The target was the antitoxin subunit of a bacterial toxin-antitoxin system.

Target sequence: MNKIPTPKISEILREEFMEPLNFSAYALAKRINVPTSRIQDILHDRRQITVDTSVRLGRFFGVSDRYFLNLQNDIDIRKAEEEKGKEYIELPPFKKGGFWEHSKLVS

Starting antibody Fv, with its heavy chain (HC) and light chain (LC) each numbered sequentially: VH: QVQLVQSGAEVKKPGASVKVSCKGSGYTFTGYLYHWVRQAPGQRLEWIGEILPLFDDTKYNQKFKGRVTLTVDISASTAYMELSSLRSEDTAVYYCARLPLGVEYGGLDIWGQGTLVTVSS VL: DVVMTQSPLSLPVTPGEPASISCRSSQSVDDDLGKSILNWYLQKPGQSPQLLIYGGSTRESGVPDRFSGSGSGTDFTLKISRVEAEDVGVYYCMQMRHEPNTFGQGTKVEIK

The predicted pose of the binder on its target:
Amino acid sequence: MNKIPTPKISEILREEFMEPLNFSAYALAKRINVPTSRIQDILHDRRQITVDTSVRLGRFFGVSDRYFLNLQNDIDIRKAEEEKGKEYIELPPFKKGGFWEHSKLVS
Amino acid sequence: QVQLVQSGAEVKKPGASVKVSCKGSGYTFTGYLYHWVRQAPGQRLEWIGEILPLFDDTKYNQKFKGRVTLTVDISASTAYMELSSLRSEDTAVYYCARLPLGVEYGGLDIWGQGTLVTVSS
Amino acid sequence: DVVMTQSPLSLPVTPGEPASISCRSSQSVDDDLGKSILNWYLQKPGQSPQLLIYGGSTRESGVPDRFSGSGSGTDFTLKISRVEAEDVGVYYCMQMRHEPNTFGQGTKVEIK
Repeated sequence: MNKIPTPKISEILREEFMEPLNFSAYALAKRINVPTSRIQDILHDRRQITVDTSVRLGRFFGVSDRYFLNLQNDIDIRKAEEEKGKEYIELPPFKKGGFWEHSKLVS
Repeated sequence: QVQLVQSGAEVKKPGASVKVSCKGSGYTFTGYLYHWVRQAPGQRLEWIGEILPLFDDTKYNQKFKGRVTLTVDISASTAYMELSSLRSEDTAVYYCARLPLGVEYGGLDIWGQGTLVTVSS
Repeated sequence: DVVMTQSPLSLPVTPGEPASISCRSSQSVDDDLGKSILNWYLQKPGQSPQLLIYGGSTRESGVPDRFSGSGSGTDFTLKISRVEAEDVGVYYCMQMRHEPNTFGQGTKVEIK
């Protein structure tokens, strides 16, 4: 996807949810019972969405509890691949092939 | 013209109910939170509650919870306040007012003309 | 409930002179960003309240610049730099930080 920039979570929250419904950060924060600073910091890319915030936003906007958290994770991985993709490709694989398939740690 | 127009004055007996309407015109109705406030003779303004039209989201002053119901009819651009089990101390002018959702720390920028509710035996 | 206390309750003024109205809350009405969730209204005789100031100090559109709000926390002031005849009525402060939202008693401003 080299021609389409990865959106920020702040842009999605602002443009896809708040602006269509005419919500300020202040109004949203009051309706989901969080400090206004939490919403402002998310909108200005100073704070990541936590589980608590994702649940509150999801229930208010009528999407799943995980919607915003999953979307943030997907965006963050895409951004990491854009910045460090060459490093990731060059990581050597774990030498013990299939080890985790039989490990007690994963059962 | 942006305005909120309320229903007319009402005279009620104790124990009755009253339903006051508040019709918004000249603007997008769903962009605002609707508040209800009353003023008894010689008393300060008293907040009753608020309703958000697009959501099932109301807040009530605990003093009135159980006797007040706030509703909206979006298709009619109208907010309603119903107050039941009326008492003589409920005699007041009842106002609706709007709060813009898009203005940070905003106030009640447009008020209805008020509805006098008189409760007497 | 947060109690809002206005002073004075009656304020006779001479036209052209300044006026000052105090509003004090029983708890801070500032949010976590330090913004005061405090409004000022004027109710002219026979009219509904009209918004003058929101956020402690922001004038509503169309409100003359002779009106100014100041203060934070628990202490707020509305000032009218030069009172005009159209400014008569009852002034109310309102806090929206704590539920239930509450108003002051009102300050009646009249020409002497």

All structures and binding effects described here were predicted by computation, and none was measured in an experiment.

The first mutation, HC G31F in CDR-H1, was computed to be favorable. Glycine had only grazed target Asn22, whereas phenylalanine packed against both Leu21 and Asn22, probably covering surface that had been left open. This mutant became the template for further changes.

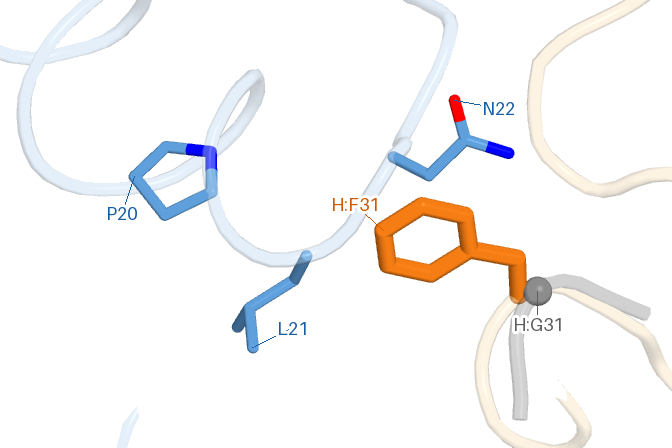
HC G31F beside target Pro20, Leu21 and Asn22, with the old residue in gray, the new one in orange and the target in blue. Here and below, any dashes link polar atoms that lie close in one sampled model; a bond that most other predictions lack is treated as absent in the text.

HC L99A in CDR-H3 gave a large predicted loss. The leucine had no stable contact with the target, yet the mutant could not be placed reliably. Contacts did not explain this, although the leucine may have supported the loop's shape.

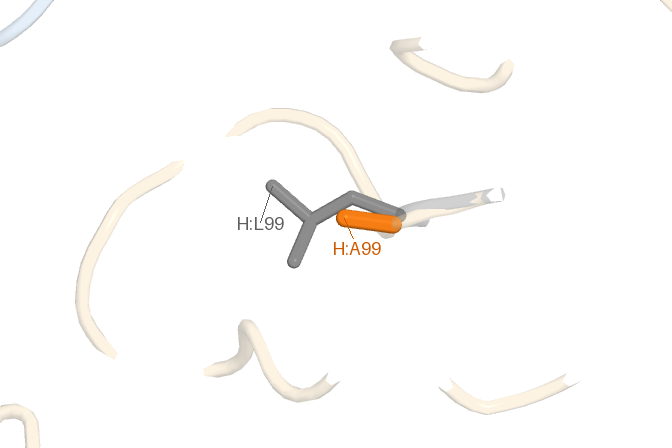
HC L99A overlaid on the template pose, with no target residue near enough to draw.

HC L52K in CDR-H2 was computed to be strongly unfavorable. Leucine had rested against target Phe23, Arg31 and Phe60, and no dependable complex emerged with lysine. A positive charge was probably ill suited to a site between aromatic rings and an arginine.

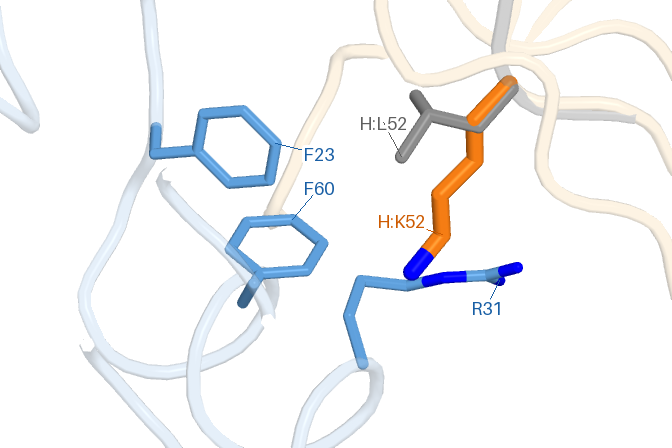
HC L52K overlaid on the template pose, near target Phe23, Arg31 and Phe60.

HC F31W was computed to be roughly neutral, and phenylalanine was kept. Tryptophan still packed against target Asn22 but no longer against Leu21. Packing also lapsed between HC Leu52 and target Arg31, and between LC Asp32 and target Ser37. The larger ring thus seemed tolerated without offering an advantage.

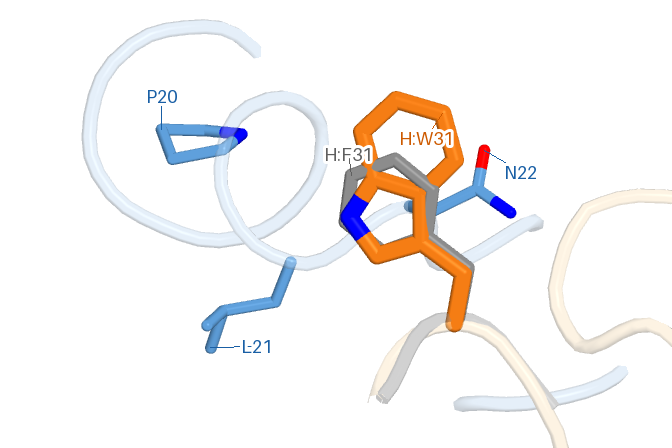
HC F31W beside target Pro20, Leu21 and Asn22.

The LC D32M mutant was expected to be a much weaker binder. This CDR-L1 aspartate had packed against target Pro35 and Ser37 and hydrogen-bonded to the Ser37 side chain and the backbone of Thr36 and Ser37. Carboxylates suit the exposed amides at the start of a helix. Methionine cannot substitute in that role, which may explain why the mutant's placement was uncertain.

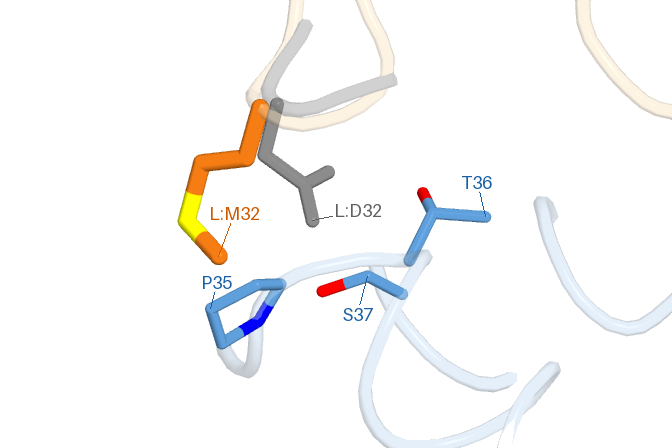
LC D32M overlaid on the template pose, near target Pro35, Thr36 and Ser37.

HC E50D in CDR-H2 left predicted binding about the same and was not adopted. The shorter acid preserved the salt bridge to target Arg31, while HC Lys59 gained a hydrogen bond to the backbone of target Lys30. Either length of acidic side chain appeared to serve.

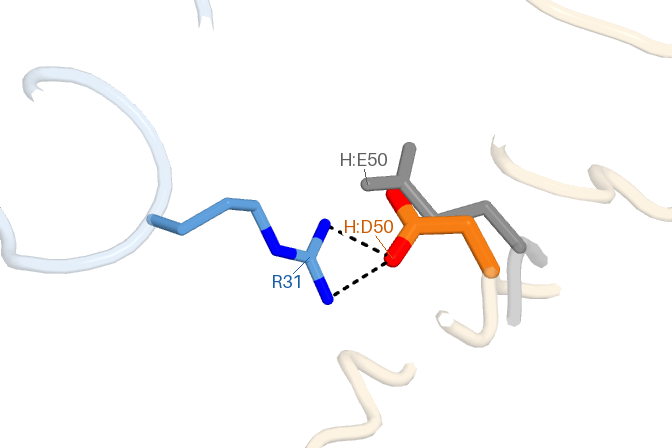
HC E50D beside target Arg31.

Together, HC F55M, L101T and E104F produced a large predicted loss. In the template, HC Phe55 had packed against target Phe23 and Phe60, and HC Leu101 had touched Phe23 while its backbone hydrogen-bonded to Ser24. HC Glu104 had bonded to the backbone of target Ala25 and Tyr26. The mutant lacked a well-defined binding mode. Poorer nonpolar packing and lost hydrogen bonds were both plausible causes, but the mutations could not be judged separately.

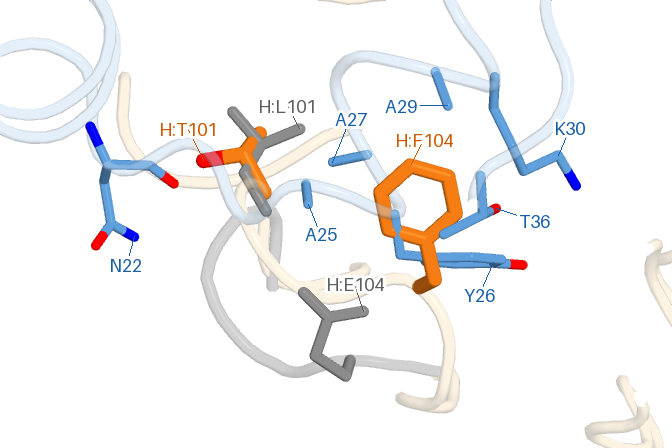
HC E104F and L101T overlaid on the template pose, among target residues including Asn22, Ala25 and Tyr26.

LC L33Q in CDR-L1 was computed to be highly unfavorable. Leucine had lain against target Thr36 and Ser37, and with glutamine the complex could not be modelled with confidence. Although both target residues are polar, their surface seemed to prefer a nonpolar neighbor here.

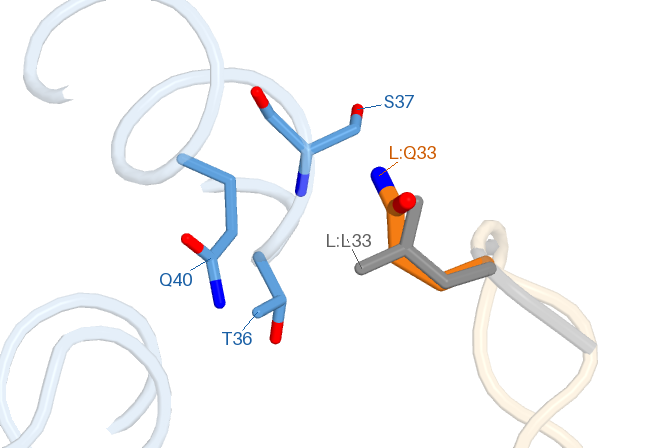
LC L33Q overlaid on the template pose, near target Thr36, Ser37 and Gln40.

A large predicted loss followed HC E104Q in CDR-H3. Glutamate had packed against target Ser24 and Tyr26 and hydrogen-bonded to the backbone of Ala25 and Tyr26. Glutamine has nearly the same shape but gave no reliable placement, suggesting that the start of this helix called for a negative charge.

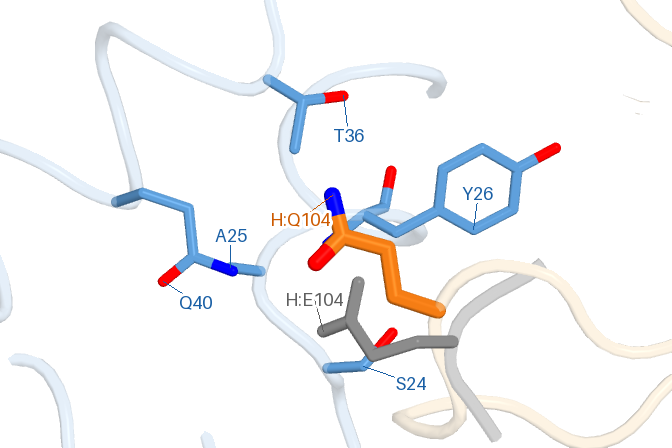
HC E104Q overlaid on the template pose, near target residues including Ser24, Ala25 and Tyr26.

With HC F31I, the antibody was expected to be a weaker binder. Isoleucine kept the contact with target Asn22 and lost that with Leu21, while LC Asp31 gained a hydrogen bond to target Thr36. Tryptophan had also lost Leu21 without a clear penalty, so the missing aromatic ring was the likelier cause.

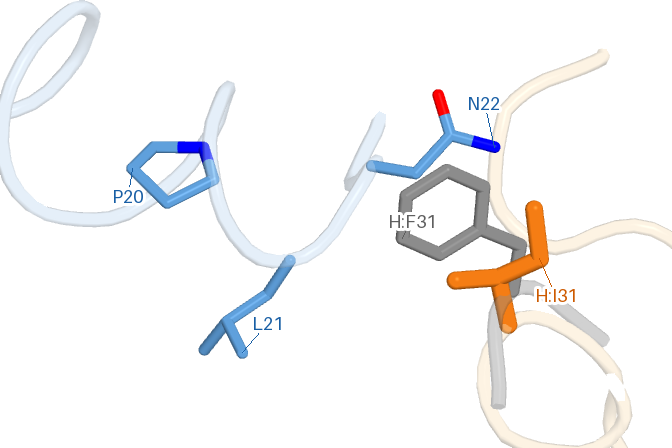
HC F31I beside target Pro20, Leu21 and Asn22.

LC D31T in CDR-L1 was computed to be very unfavorable. The aspartate had made only marginal contact with target Thr36, too little to explain why the mutant had no convincing pose. It may have helped to position the adjacent LC Asp32 and Leu33.

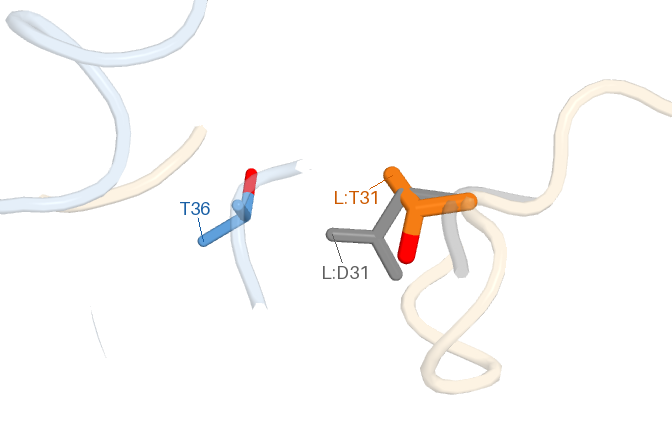
LC D31T overlaid on the template pose, near target Thr36.

The mutant combining HC L33Y, HC D57W and LC I37F was expected to be a far weaker binder. HC Leu33 had brushed target Arg31, HC Asp57 had formed a salt bridge with it, and LC Ile37 had packed against target Tyr26. No trustworthy complex was obtained. Crowding by the aromatic rings or removal of the salt bridge could have been responsible.

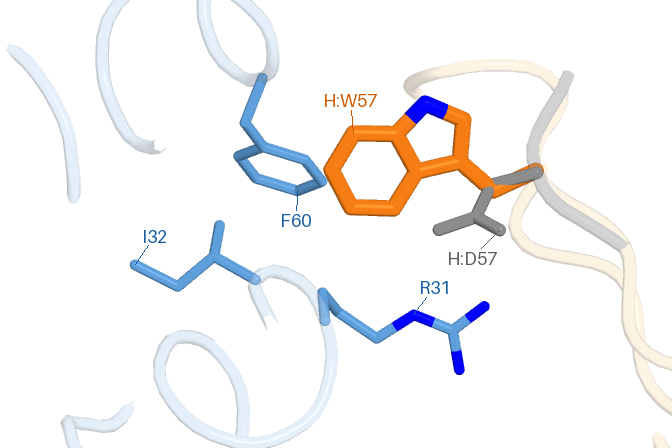
HC D57W overlaid on the template pose, near target Arg31, Ile32 and Phe60.

HC K59R in CDR-H2 brought a predicted gain. Lysine had packed against target Arg31 despite their like charges. Arginine did the same but added hydrogen bonds to target Asn33 and the backbone of Lys30 and Arg31. Its broad guanidinium group probably suited the free carbonyls at the end of this helix. The mutation joined HC G31F in the template.

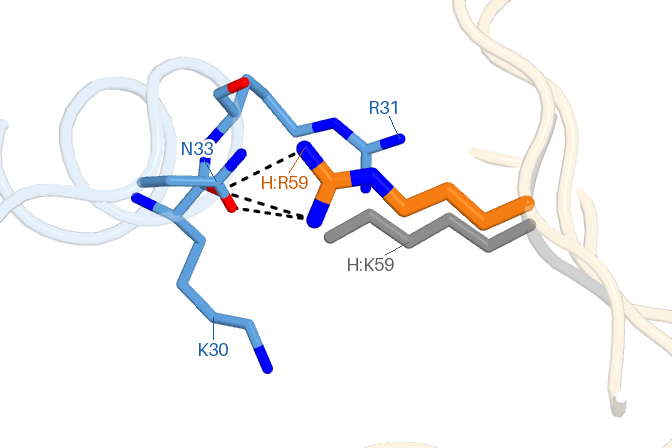
HC K59R beside target Lys30, Arg31 and Asn33.

The combination of HC G106P, LC I37V and LC E99L was computed to be favorable. In CDR-H3, proline packed against target Tyr26, where glycine had made no lasting contact. The smaller LC Val37 largely withdrew from that ring, and LC position 99 had no steady contact before or after. HC Leu33 also ceased to pack against target Arg31. Proline may have taken over the tyrosine packing and stiffened the loop, but its contribution was not isolated. All three mutations entered the template.

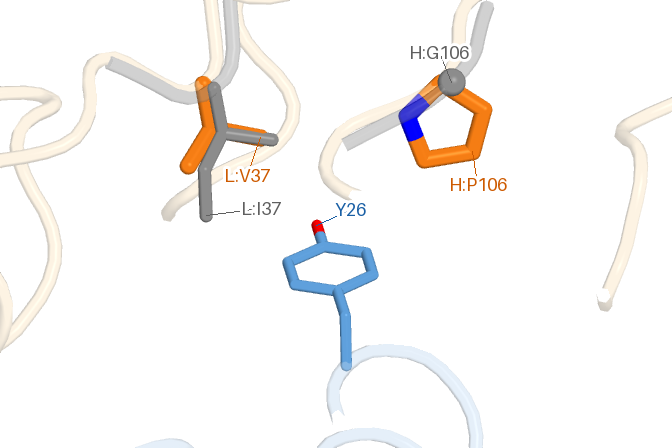
LC I37V and HC G106P beside target Tyr26.

HC R59K, G102S and Y105N jointly led to a large predicted loss. Lysine gave up the arginine's hydrogen bonds and packing but remained near the positive charge of target Arg31. HC Ser102 kept the backbone hydrogen bond to target Asn22, and HC Asn105 still touched target Tyr26, while HC Glu104 lost its packing against target Ser24. The return to lysine probably contributed, given the earlier single mutant, but the share of the other mutations was unknown.

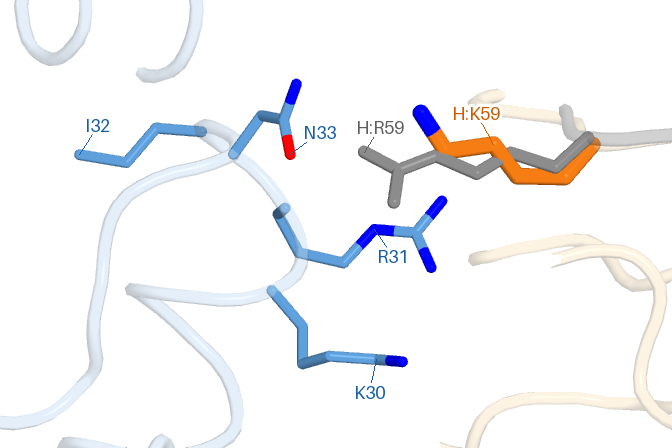
HC R59K beside target Lys30, Arg31, Ile32 and Asn33.

A mutant carrying HC F31N, D57L and R59K was expected to be a much weaker binder. HC Asn31 reached target Asn22 but not Leu21, and HC Leu57 exchanged the salt bridge to target Arg31 for packing against Phe60. HC Lys59 again lacked the arginine's hydrogen bonds. Together, these losses apparently outweighed both the new Phe60 contact and the renewed packing of HC Leu33 against target Arg31.

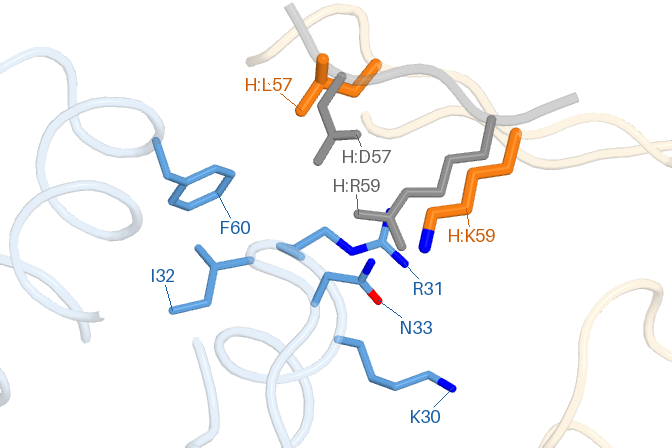
HC R59K and D57L beside target residues including Lys30, Arg31, Asn33 and Phe60.

LC M96Q in CDR-L3 made little predicted difference, and methionine was retained. Both residues hydrogen-bonded to target Lys30 through their own backbone, which probably explained the tolerance for a different side chain.

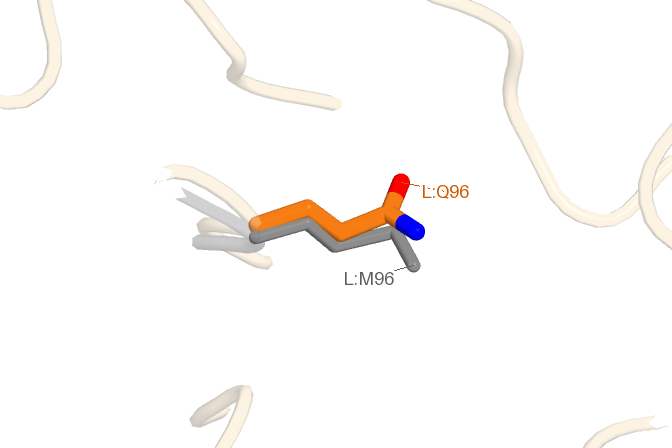
LC M96Q, with no target residue near enough to draw.

HC R59W was computed to be unfavorable. Tryptophan preserved the packing against target Arg31 and removed the like charge, but made none of the hydrogen bonds to Lys30, Arg31 or Asn33. Those bonds appeared to be worth more than relief from charge repulsion.

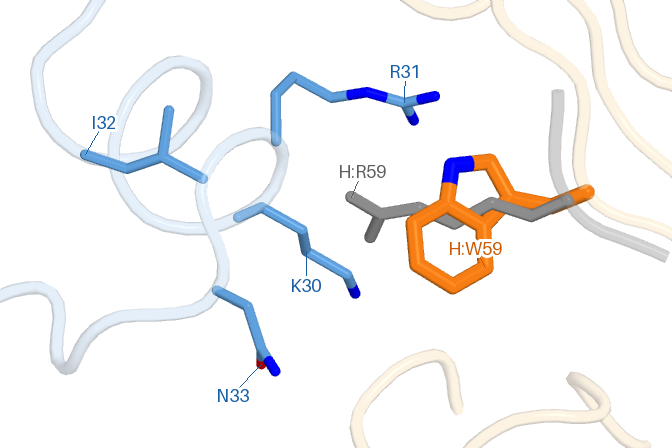
HC R59W beside target Lys30, Arg31, Ile32 and Asn33.

The best design overall carried HC G31F, K59R and G106P together with LC I37V and E99L. Its interface was modelled with confidence, and it was expected to be a much stronger binder than the starting antibody.

Final sequence: VH: QVQLVQSGAEVKKPGASVKVSCKGSGYTFTFYLYHWVRQAPGQRLEWIGEILPLFDDTRYNQKFKGRVTLTVDISASTAYMELSSLRSEDTAVYYCARLPLGVEYPGLDIWGQGTLVTVSS VL: DVVMTQSPLSLPVTPGEPASISCRSSQSVDDDLGKSVLNWYLQKPGQSPQLLIYGGSTRESGVPDRFSGSGSGTDFTLKISRVEAEDVGVYYCMQMRHLPNTFGQGTKVEIK

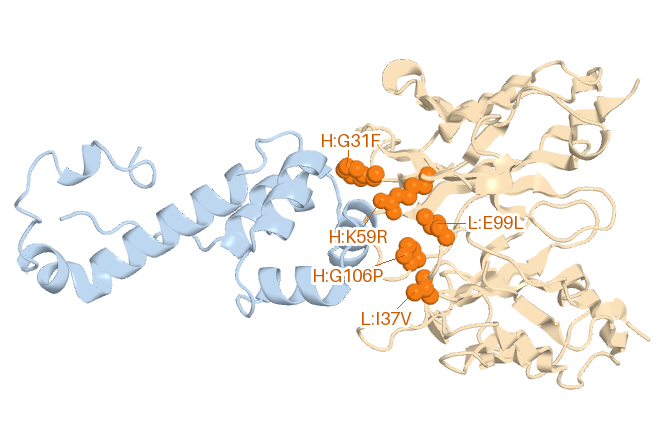
The final complex, with the target in pale blue, the binder in pale orange and the side chains that differ from the start as orange spheres.

Taken together, the predictions favored acidic side chains where target helices begin, with HC Glu104 facing Ala25 and Tyr26 and LC Asp32 facing Thr36 and Ser37. Around target Arg31, they favored a hydrogen-bonding arginine at HC position 59 and accepted either acid at HC position 50. They also preferred an aromatic ring at HC position 31 beside target Asn22, nonpolar HC Leu52 against target Phe23 and Phe60, and nonpolar LC Leu33 against target Thr36 and Ser37. Support was less direct, coming only from combined mutants, for the HC Asp57 salt bridge, for HC Phe55 and Leu101 on target Phe23, and for HC Tyr105 and Pro106 on target Tyr26. The predictions argued against neutralizing the helix-facing acids, putting polar or charged groups in place of the packing leucines, or adding several bulky rings at once. They also favored leaving HC Leu99 and LC Asp31 intact, even though these residues made little or no contact with the target.